# Shaping a helical minibinder for an acidic surface on a MarR-type protein

The site on this target, an HTH marR-type domain-containing protein from Nocardioides, offers little nonpolar surface to bury. Aspartates and glutamates crowd a proline-bearing loop and the nearby helices, with a few arginines among them. A binder has to gain a hold on groups that are already well served by water.

Target sequence: MAGNEALEQRSEQARSIAAVFSRLETQRRAWEQRTPLGVSEMRLLWVLQEPDEWTLRDIAEHLGLEQSTVNRQVNAAVAAGLVTKLRGDDQPTYQFRASDQGARMFESCAGQMLDRYQAALDELGDQGDLFVDLLDRFVDRLLADMDA

Starting binder, 84 residues: MSEEEKKIKKEAEKIMDELRKLFHKIRKAGKKNGTPETHHERRKLIREFQKFKFALRANEEIKEVKEALKELNKALKKLLKKLS

Computed backbone of the complex, before any changes:
């Protein structure tokens, strides 16, 4: 009895979180259709918010995209003034960062979504920070399994 | 621009570059040396980095930039403790 119930309970928790993520993805896609930046531009600028020495290879690995695809997307973003291309005299490859304009456009386009996220977090009261912490750890665990 | 503002801006740029190099090393060492707690502290540091970068770019009052820098350094120390 207890063994079968524990297994079924674990399966139901996994099904529940999968359903939650499915609903979240649907909401996210609907919101992306409303922004003036394209999906590829938003995704790229989101990556570049993290401090790092971003090369094309590193961006491609992070996004899970083919390098030729990332090359085209990044070059288009540089041409549009959203991304800055950098290389020191002694460095063998280029690095990329959001330009000031790119960062401002990203923040403008993402602002409404972030406001909605903040409103939802506020509904959790003093548990909002805990929720973000737990979700962050959950996602990191999932990403670690993909590399194994 | 005052001399104090020039010093803070120059120091901020140095810190930004050091953080980028540090995060690059951490990402390349990633799974080999990481733990769930290390990953959590890394994400917190990323959030403080973004707050600091925003304060610096938005030409916030020098008080605001100093506060953001203080929080960034606090997050960095916490991550480095967990890596040691």
């Amino acid at each position: 009895m207890a063994g079968n119930e524990a297994l079924e309970q674990r399966s139901e928790q996994a099904r529940s979180i999968a359903a939650v993520f499915s609903r979240l993805e649907t909401q996210r896609r609907a919101w992306e259709q409303r922004t003036p930046l394209g999906v590829s531009e938003m995704r790229l600028l989101w990556v570049l918010q993290e401090p790092d020495e971003w090369t094309l290879r590193d961006i491609a690995e992070h996004l899970g995209l083919e390098q030729s695809t990332v090359n085209r997307q990044v070059n288009a973003a540089v041409a549009a003034g959203l991304v800055t291309k950098l290389r020191g005299d002694d460095q063998p490859t280029y690095q990329f960062r959001a330009s000031d304009q790119g960062a401002r456009m990203f923040e403008s386009c993402a602002g409404q979504m972030l406001d909605r996220y903040q409103a939802a977090l506020d509904e959790l009261g003093d548990q909002g920070d805990l929720f973000v912490d737990l979700l962050d750890r959950f996602v990191d665990r999932l990403l670690a399994d993909m590399d194994a | 621009m005052s001399e104090e503002e020039k010093k803070i801006k120059k120091e901020a740029e140095k810190i930004m570059d050091e953080l980028r190099k540090l995060f690059h090393k951490i990402r390349k060492a990633g799974k080999k040396n990481g733990t769930p707690e290390t990953h959590h502290e890394r994400r917190k540091l990323i959030r403080e980095f973004q707050k600091f970068k925003f304060a610096l770019r938005a030409n916030e009052e020098i008080k605001e930039v100093k506060e953001a820098l203080k929080e960034l350094n606090k997050a960095l120390k916490k991550l480095l403790k967990k890596l040691s």

All structures and outcomes here are computed predictions, and none comes from an assay.

In the starting design, binder helix 1 lies against target loop residues P51, D52 and E53 and reaches target D58 and R97. Helix 2 meets the same loop and extends from target D133, D136 and D140 at one end to E107 at the other. Each mutant is made from the best design so far and compared with it. Substitutions are always in the binder.

## R47H/K53F

R47H/K53F, in helix 2, leaves the prediction about where it was. Binder R47 and K53 only graze target D136 and Q49, respectively, and neither replacement finds a lasting partner. Binder Q50 also loses its hydrogen bond to the target Q49 backbone, and R57 its salt bridge to target E107, which suggests that these links are dispensable here. The starting design stays.

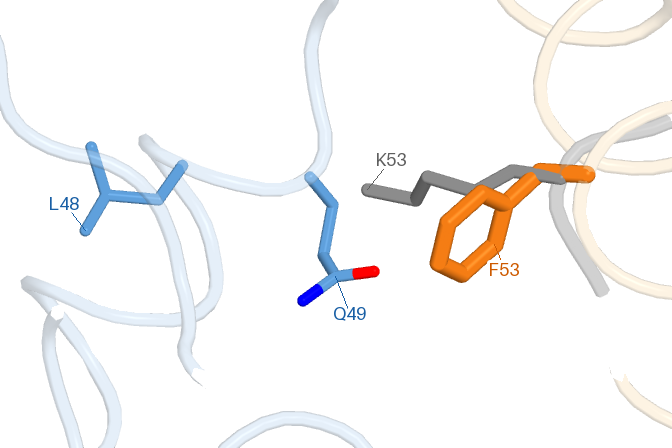
K53F near target L48 and Q49, with the old side chain in gray, the new one in orange and target residues in blue. Each close-up shows one of several predicted models, with close polar atoms joined by dashes; the text follows the consensus of the predictions, so the two can differ.

## P36Y

With P36Y, the binder is about as likely to bind as before, by the model. The proline in helix 2 has no consistent contact, while the tyrosine brushes target D140, R141 and A144. Nearby, binder R42 gains a salt bridge to target D140, and binder H39 and R43 settle against target R137 and V132. The extra contacts bring no clear benefit, and the mutant is set aside.

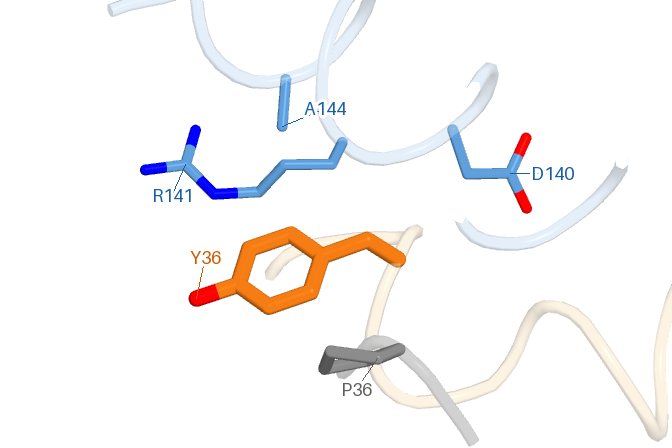
P36Y beside target D140, R141 and A144.

## F23D

F23D comes out far behind in the prediction and is dropped. In helix 1, F23 rests on target P51, whereas the model cannot place the aspartate with confidence. An aromatic face pairs well with a proline ring. Aspartate probably both forfeits that packing and brings an unwelcome negative charge to an acidic loop.

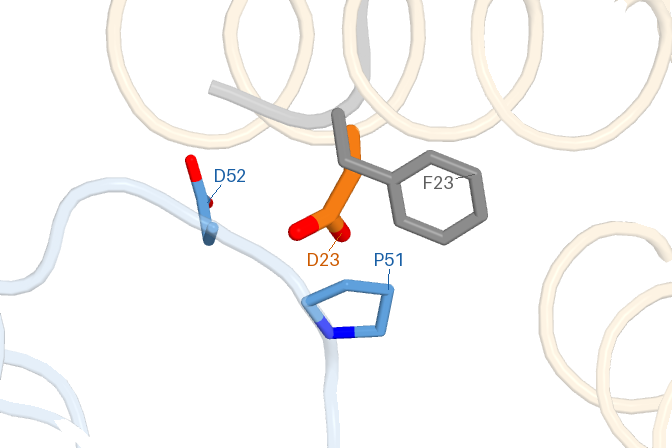
F23D at target P51 and D52.

## R57Q

The model sees little difference with R57Q. In helix 2, the arginine's salt bridge to target E107 gives way to a glancing contact between glutamine and target D100, while binder R27 gains packing against target W54. The bridge again appears nonessential in this setting, but with no improvement, R57 stays.

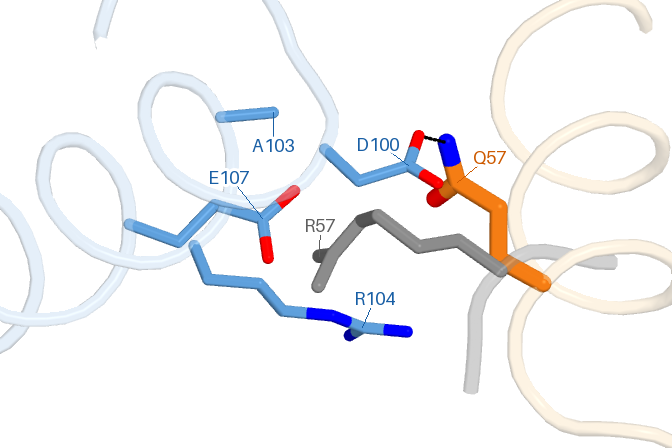
R57Q among target D100, A103, R104 and E107.

## A58E

A58E makes the design more likely to bind, by the model. The alanine in helix 2 has no stable contact, but the longer glutamate forms a salt bridge with target R104. Matching this positive spot on an acidic surface plausibly outweighs the loss of the hydrogen bond from binder H40 to target D133. A58E is carried forward.

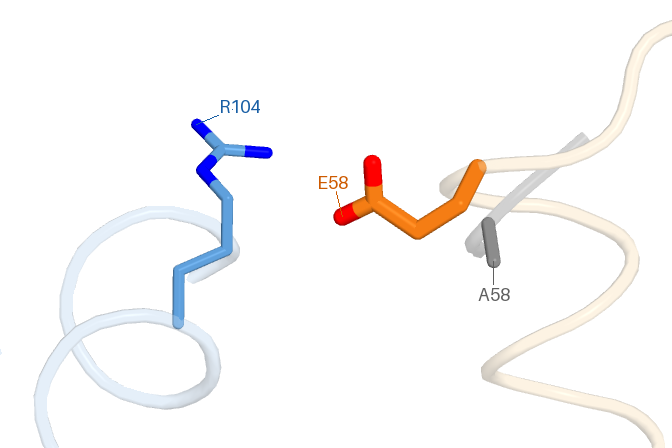
A58E and target R104.

## P36Y/R43E

Together, P36Y/R43E come out ahead in the prediction, and both enter the best design so far. Binder Y36 skims target D140 and D147, where proline had no regular partner. R43E gives up a salt bridge to target D136 without replacing it, and farther along helix 2, R57 now leans on target R104. These contacts do not readily explain the gain. P36Y alone was neutral before A58E was present, so neither substitution can be given the credit.

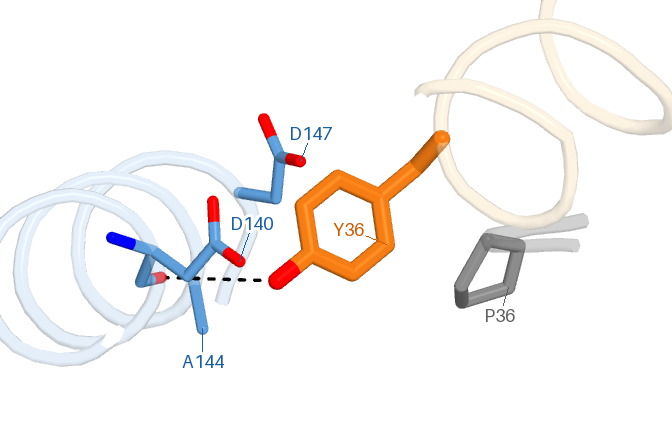
P36Y near target D140, A144 and D147, with the old binder laid onto the new pose.

## R42F

The R42F mutant is less likely to bind, by the model, and is not kept. At this stage R42, in helix 2, forms a salt bridge with target E50, and phenylalanine finds nothing to hold in its place. Binder R27 also shifts from target D58 toward E50, P51 and D52, while binder Q50 loses its packing against target Q49. Removing a positive charge beside the acidic loop is a likely cause, perhaps compounded by this rearrangement.

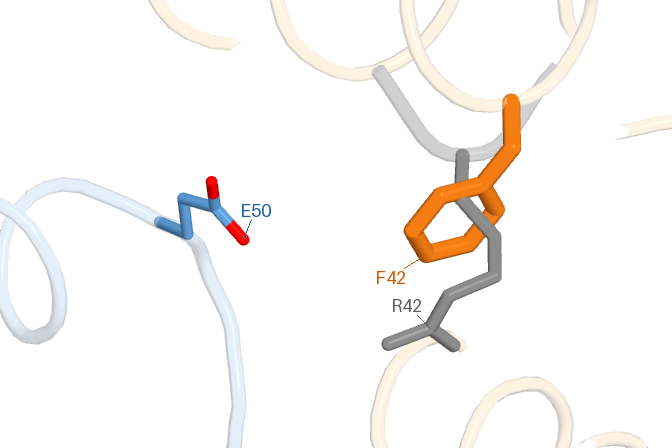
R42F next to target E50.

## I46N

I46N falls behind in the prediction. The isoleucine in helix 2 lies against target E50, and asparagine touches both E50 and P51, so contact is not lost. The difference may be chemical: isoleucine can cover the loop's carbon atoms at little cost, while an amide sheds water here without gaining a hydrogen bond to the target. I46 is retained.

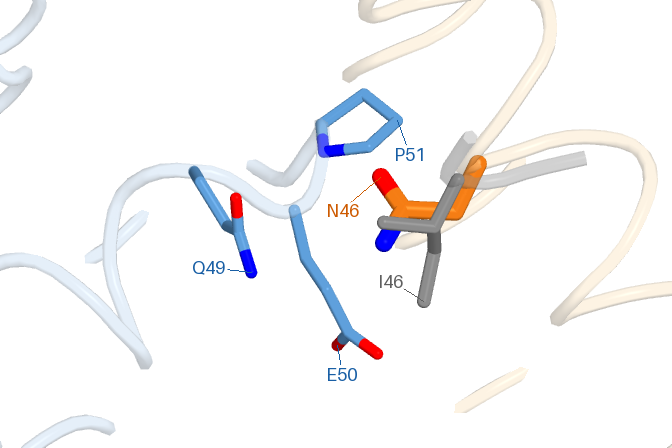
I46N against target Q49, E50 and P51.

## L19Q/H39R

By the model, L19Q/H39R is more likely to bind, and it becomes the best design so far. In helix 1, L19 had rested on target P51, a contact that glutamine does not maintain. In helix 2, an unengaged H39 becomes an arginine that bridges to target D136 and D140. Binder Y36 gains a hydrogen bond to target D133 and binder I46 reaches target P51, although Q50 no longer packs against target Q49. The new charge pairing is an attractive explanation, but neither substitution is tested alone.

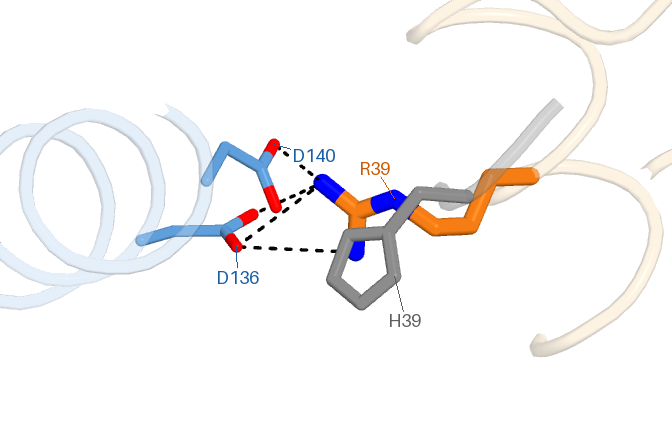
H39R with target D136 and D140.

## Y36M

Y36M finishes level in the prediction. The tyrosine's hydrogen bond to target D133 disappears, and methionine lies against target D140 instead. Either that bond contributes little or the new packing compensates for it. The binder keeps Y36.

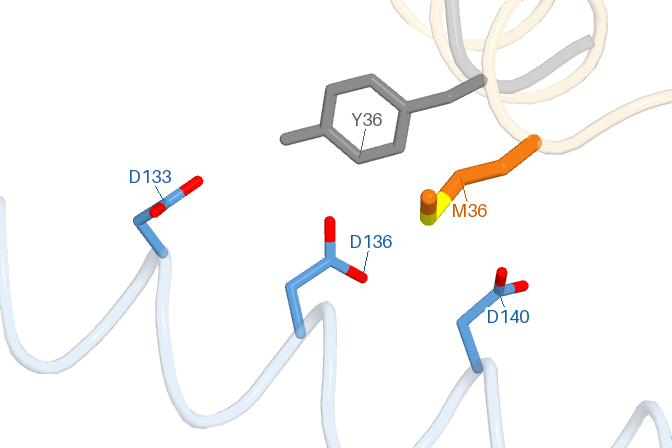
Y36M near target D133, D136 and D140.

## Y36F

Removing only the hydroxyl, with Y36F, makes no appreciable difference to the model. Phenylalanine cannot hydrogen bond to target D133, and its ring settles along target D136, R137 and D140. Taken with the methionine result, this suggests that position 36 does not depend on the hydroxyl. Tyrosine again remains.

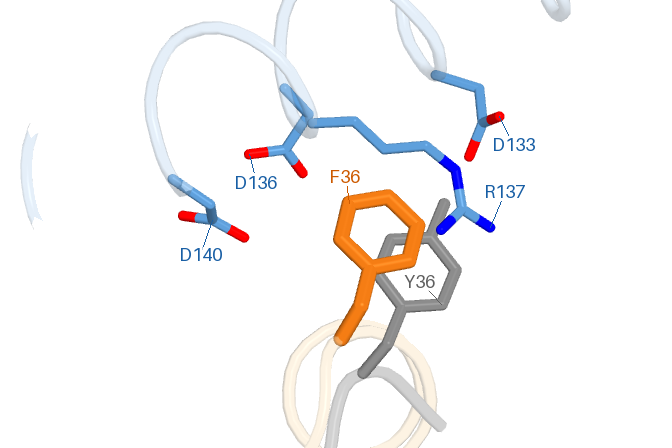
Y36F alongside target D133, D136, R137 and D140.

## F23V/K28T

The helix 1 pair F23V/K28T is far less likely to bind, by the model, and is discarded. Valine still touches target P51, though it offers much less surface than phenylalanine. Threonine loses the lysine's salt bridge to target D58. Binder R27 also comes away from target W54, and binder R42 from target E50. Poorer cover of the proline, lost charge pairing or both could be responsible.

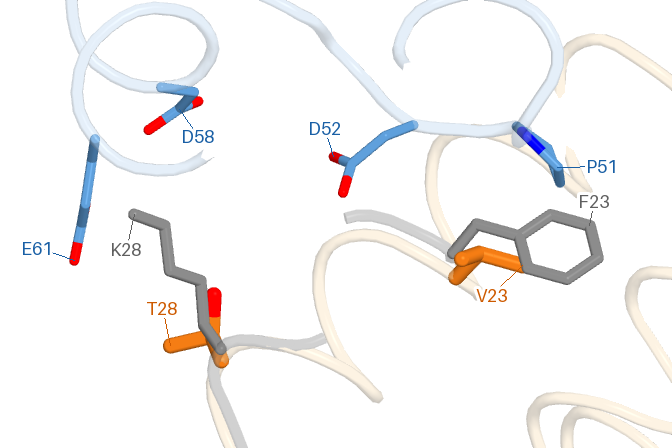
F23V/K28T with target P51, D52, D58 and E61.

## K28R

K28R neither gains nor loses ground in the prediction, so lysine stays. The arginine keeps the positive charge but does not sustain the salt bridge to target D58 or any other contact. That bridge therefore seems expendable, which casts suspicion on F23V in the preceding mutant. The case is incomplete, because threonine also removes the charge.

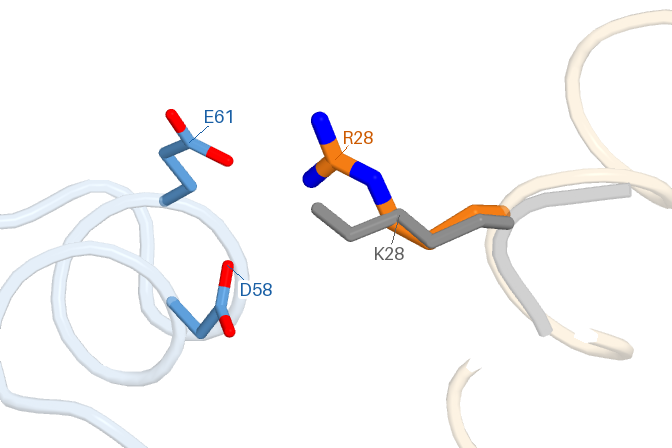
K28R near target D58 and E61.

## R20E

Reversing a helix 1 charge with R20E puts the design behind in the prediction. R20 lies across target P51, D52 and R97, with its charge close to the like charge of R97. Glutamate keeps the loop contacts and forms a salt bridge with R97, which looks like a repair. One reading is that the surrounding acidic loop disfavors glutamate more than the new bridge rewards it. R20 is kept.

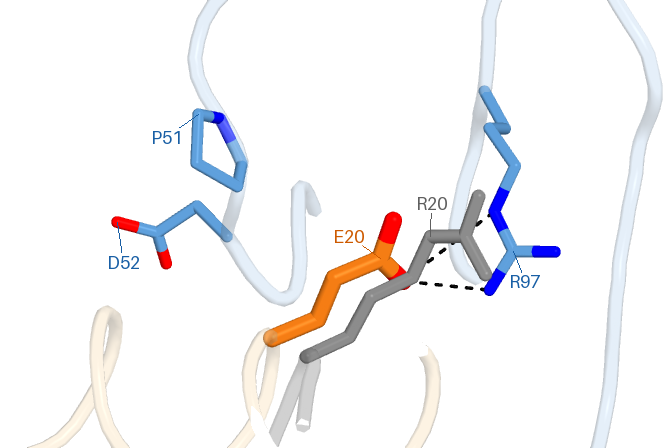
R20E beside target P51, D52 and R97.

## E43R

E43R, which restores the starting residue, comes out ahead in the prediction and is carried forward. Glutamate has no regular partner here, whereas arginine forms salt bridges with target D136 and D140. Binder R39 now also packs against D140, and the Y36 hydrogen bond moves from target D133 to D136. Positive charge appears to suit this acidic helix. The earlier gain from P36Y/R43E thus did not establish that glutamate was a good choice: a substitution accepted in a pair deserves a test of its own.

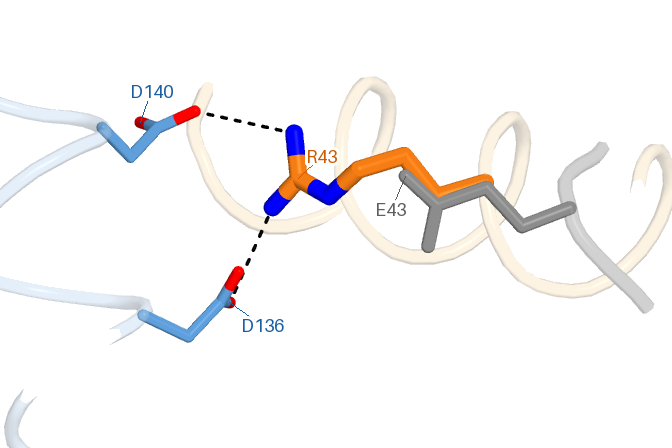
E43R facing target D136 and D140.

## H24R/Y36D

With H24R/Y36D the design is less likely to bind, by the model, and neither substitution is adopted. In helix 1, H24 hydrogen bonds to target D52 and lies against D52 and E53. Arginine makes salt bridges to target D52 and D58 and a hydrogen bond to the E53 backbone. Meanwhile, Y36D loses the hydrogen bond to target D136 and the packing along D136, R137 and D140. Aspartate beside that acidic helix may cost more than the arginine adds, but the two effects are not separated.

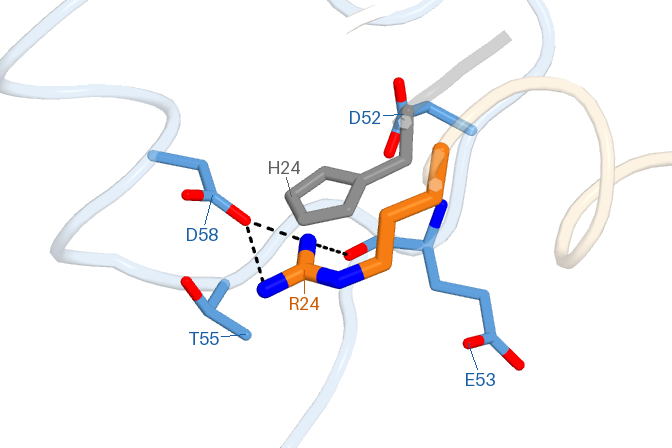
H24R among target D52, E53, T55 and D58.

## F23L/F49M

F23L/F49M lands far behind in the prediction and is rejected. The phenylalanines approach target P51 from helices 1 and 2, and both replacements still touch it. Farther away, binder R57 and E58 lose their contacts with target R104. Flexible aliphatic side chains may cradle the proline less precisely than flat rings do, with consequences along helix 2.

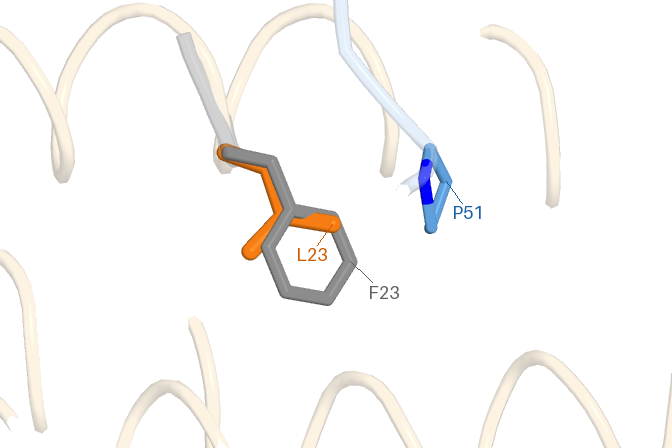
F23L, from the double mutant, at target P51.

## R20Q

The model rates R20Q less likely to bind, so arginine stays. Glutamine keeps the packing against target P51 and R97, hydrogen bonds to the target D52 backbone and removes the like-charge pairing with R97. Since both a neutral and a negative replacement fall behind, arginine's charge or long reach probably serves the acidic loop well enough to offset any repulsion.

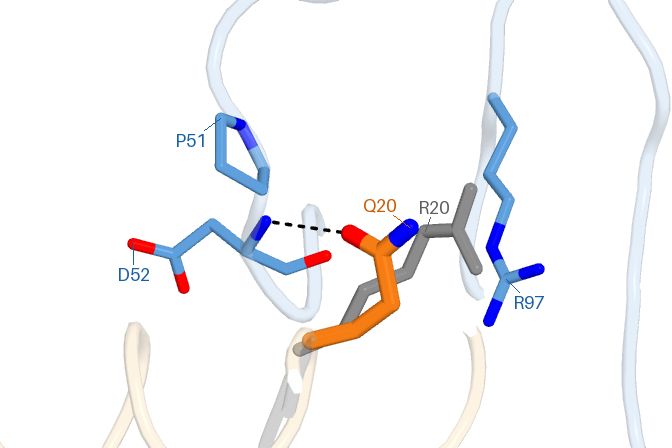
R20Q beside target P51, D52 and R97.

## F23L

On its own, F23L comes out behind in the prediction and is not kept. Leucine still meets target P51, while binder R57 loses its packing against target D100. Hydrophobic contact alone seems unable to replace the aromatic ring. The setback is smaller than with F23L/F49M in the same background, implying that F49M adds a cost, at least alongside leucine.

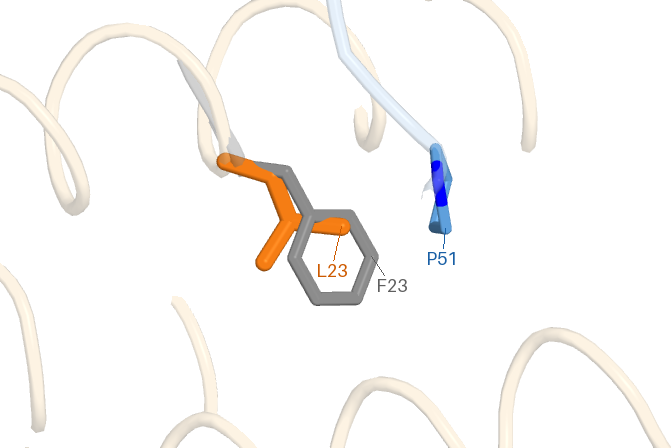
F23L alone at target P51.

## L19Q/P36Y/H39R/A58E

The best design overall is the one reached with E43R, and it differs from the start by L19Q/P36Y/H39R/A58E. It comes out far ahead of the starting design in the prediction, and its interface is modelled with confidence.

Final sequence: MSEEEKKIKKEAEKIMDEQRKLFHKIRKAGKKNGTYETRHERRKLIREFQKFKFALRENEEIKEVKEALKELNKALKKLLKKLS

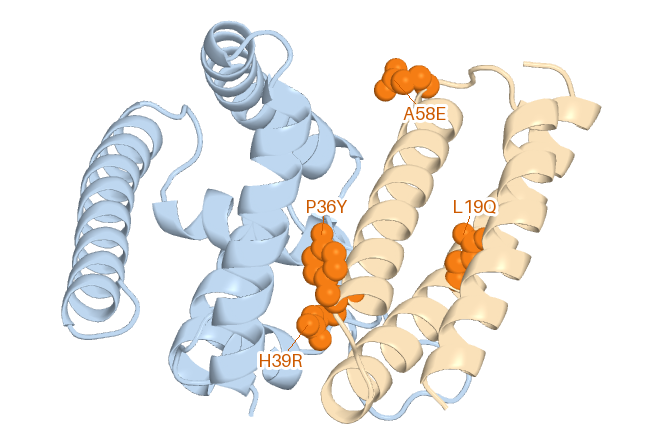
The whole final complex, with the target in pale blue, the binder in pale orange and side chains that differ from the start as orange spheres.

## What this target wants from a binder

The predictions favor a small nonpolar cradle around target P51, made of aromatic rings at binder positions 23 and 49 and a hydrophobic residue such as isoleucine at 46. The evidence is firmest for F23, since every mutant that replaces it falls behind.

Around that cradle, they favor positive charge: binder R20 over the loop, R42 at target E50, and R43 at target D136 and D140. Binder R39 fits this pattern, though it arrives only together with L19Q. The useful negative charge is binder E58, opposite target R104. Binder D17, H24 and R27 also line the interface, but their individual contributions are untested.

The model leaves room for tyrosine, phenylalanine or methionine at binder position 36, lysine or arginine at 28 and, in the starting background, glutamine at 57. It argues against shrinking the aromatic cradle, making position 46 polar, or removing the positive charge at 20 or 42, even to relieve an apparent repulsion. New carboxylates are favored only where they meet a target arginine clear of the acidic loop.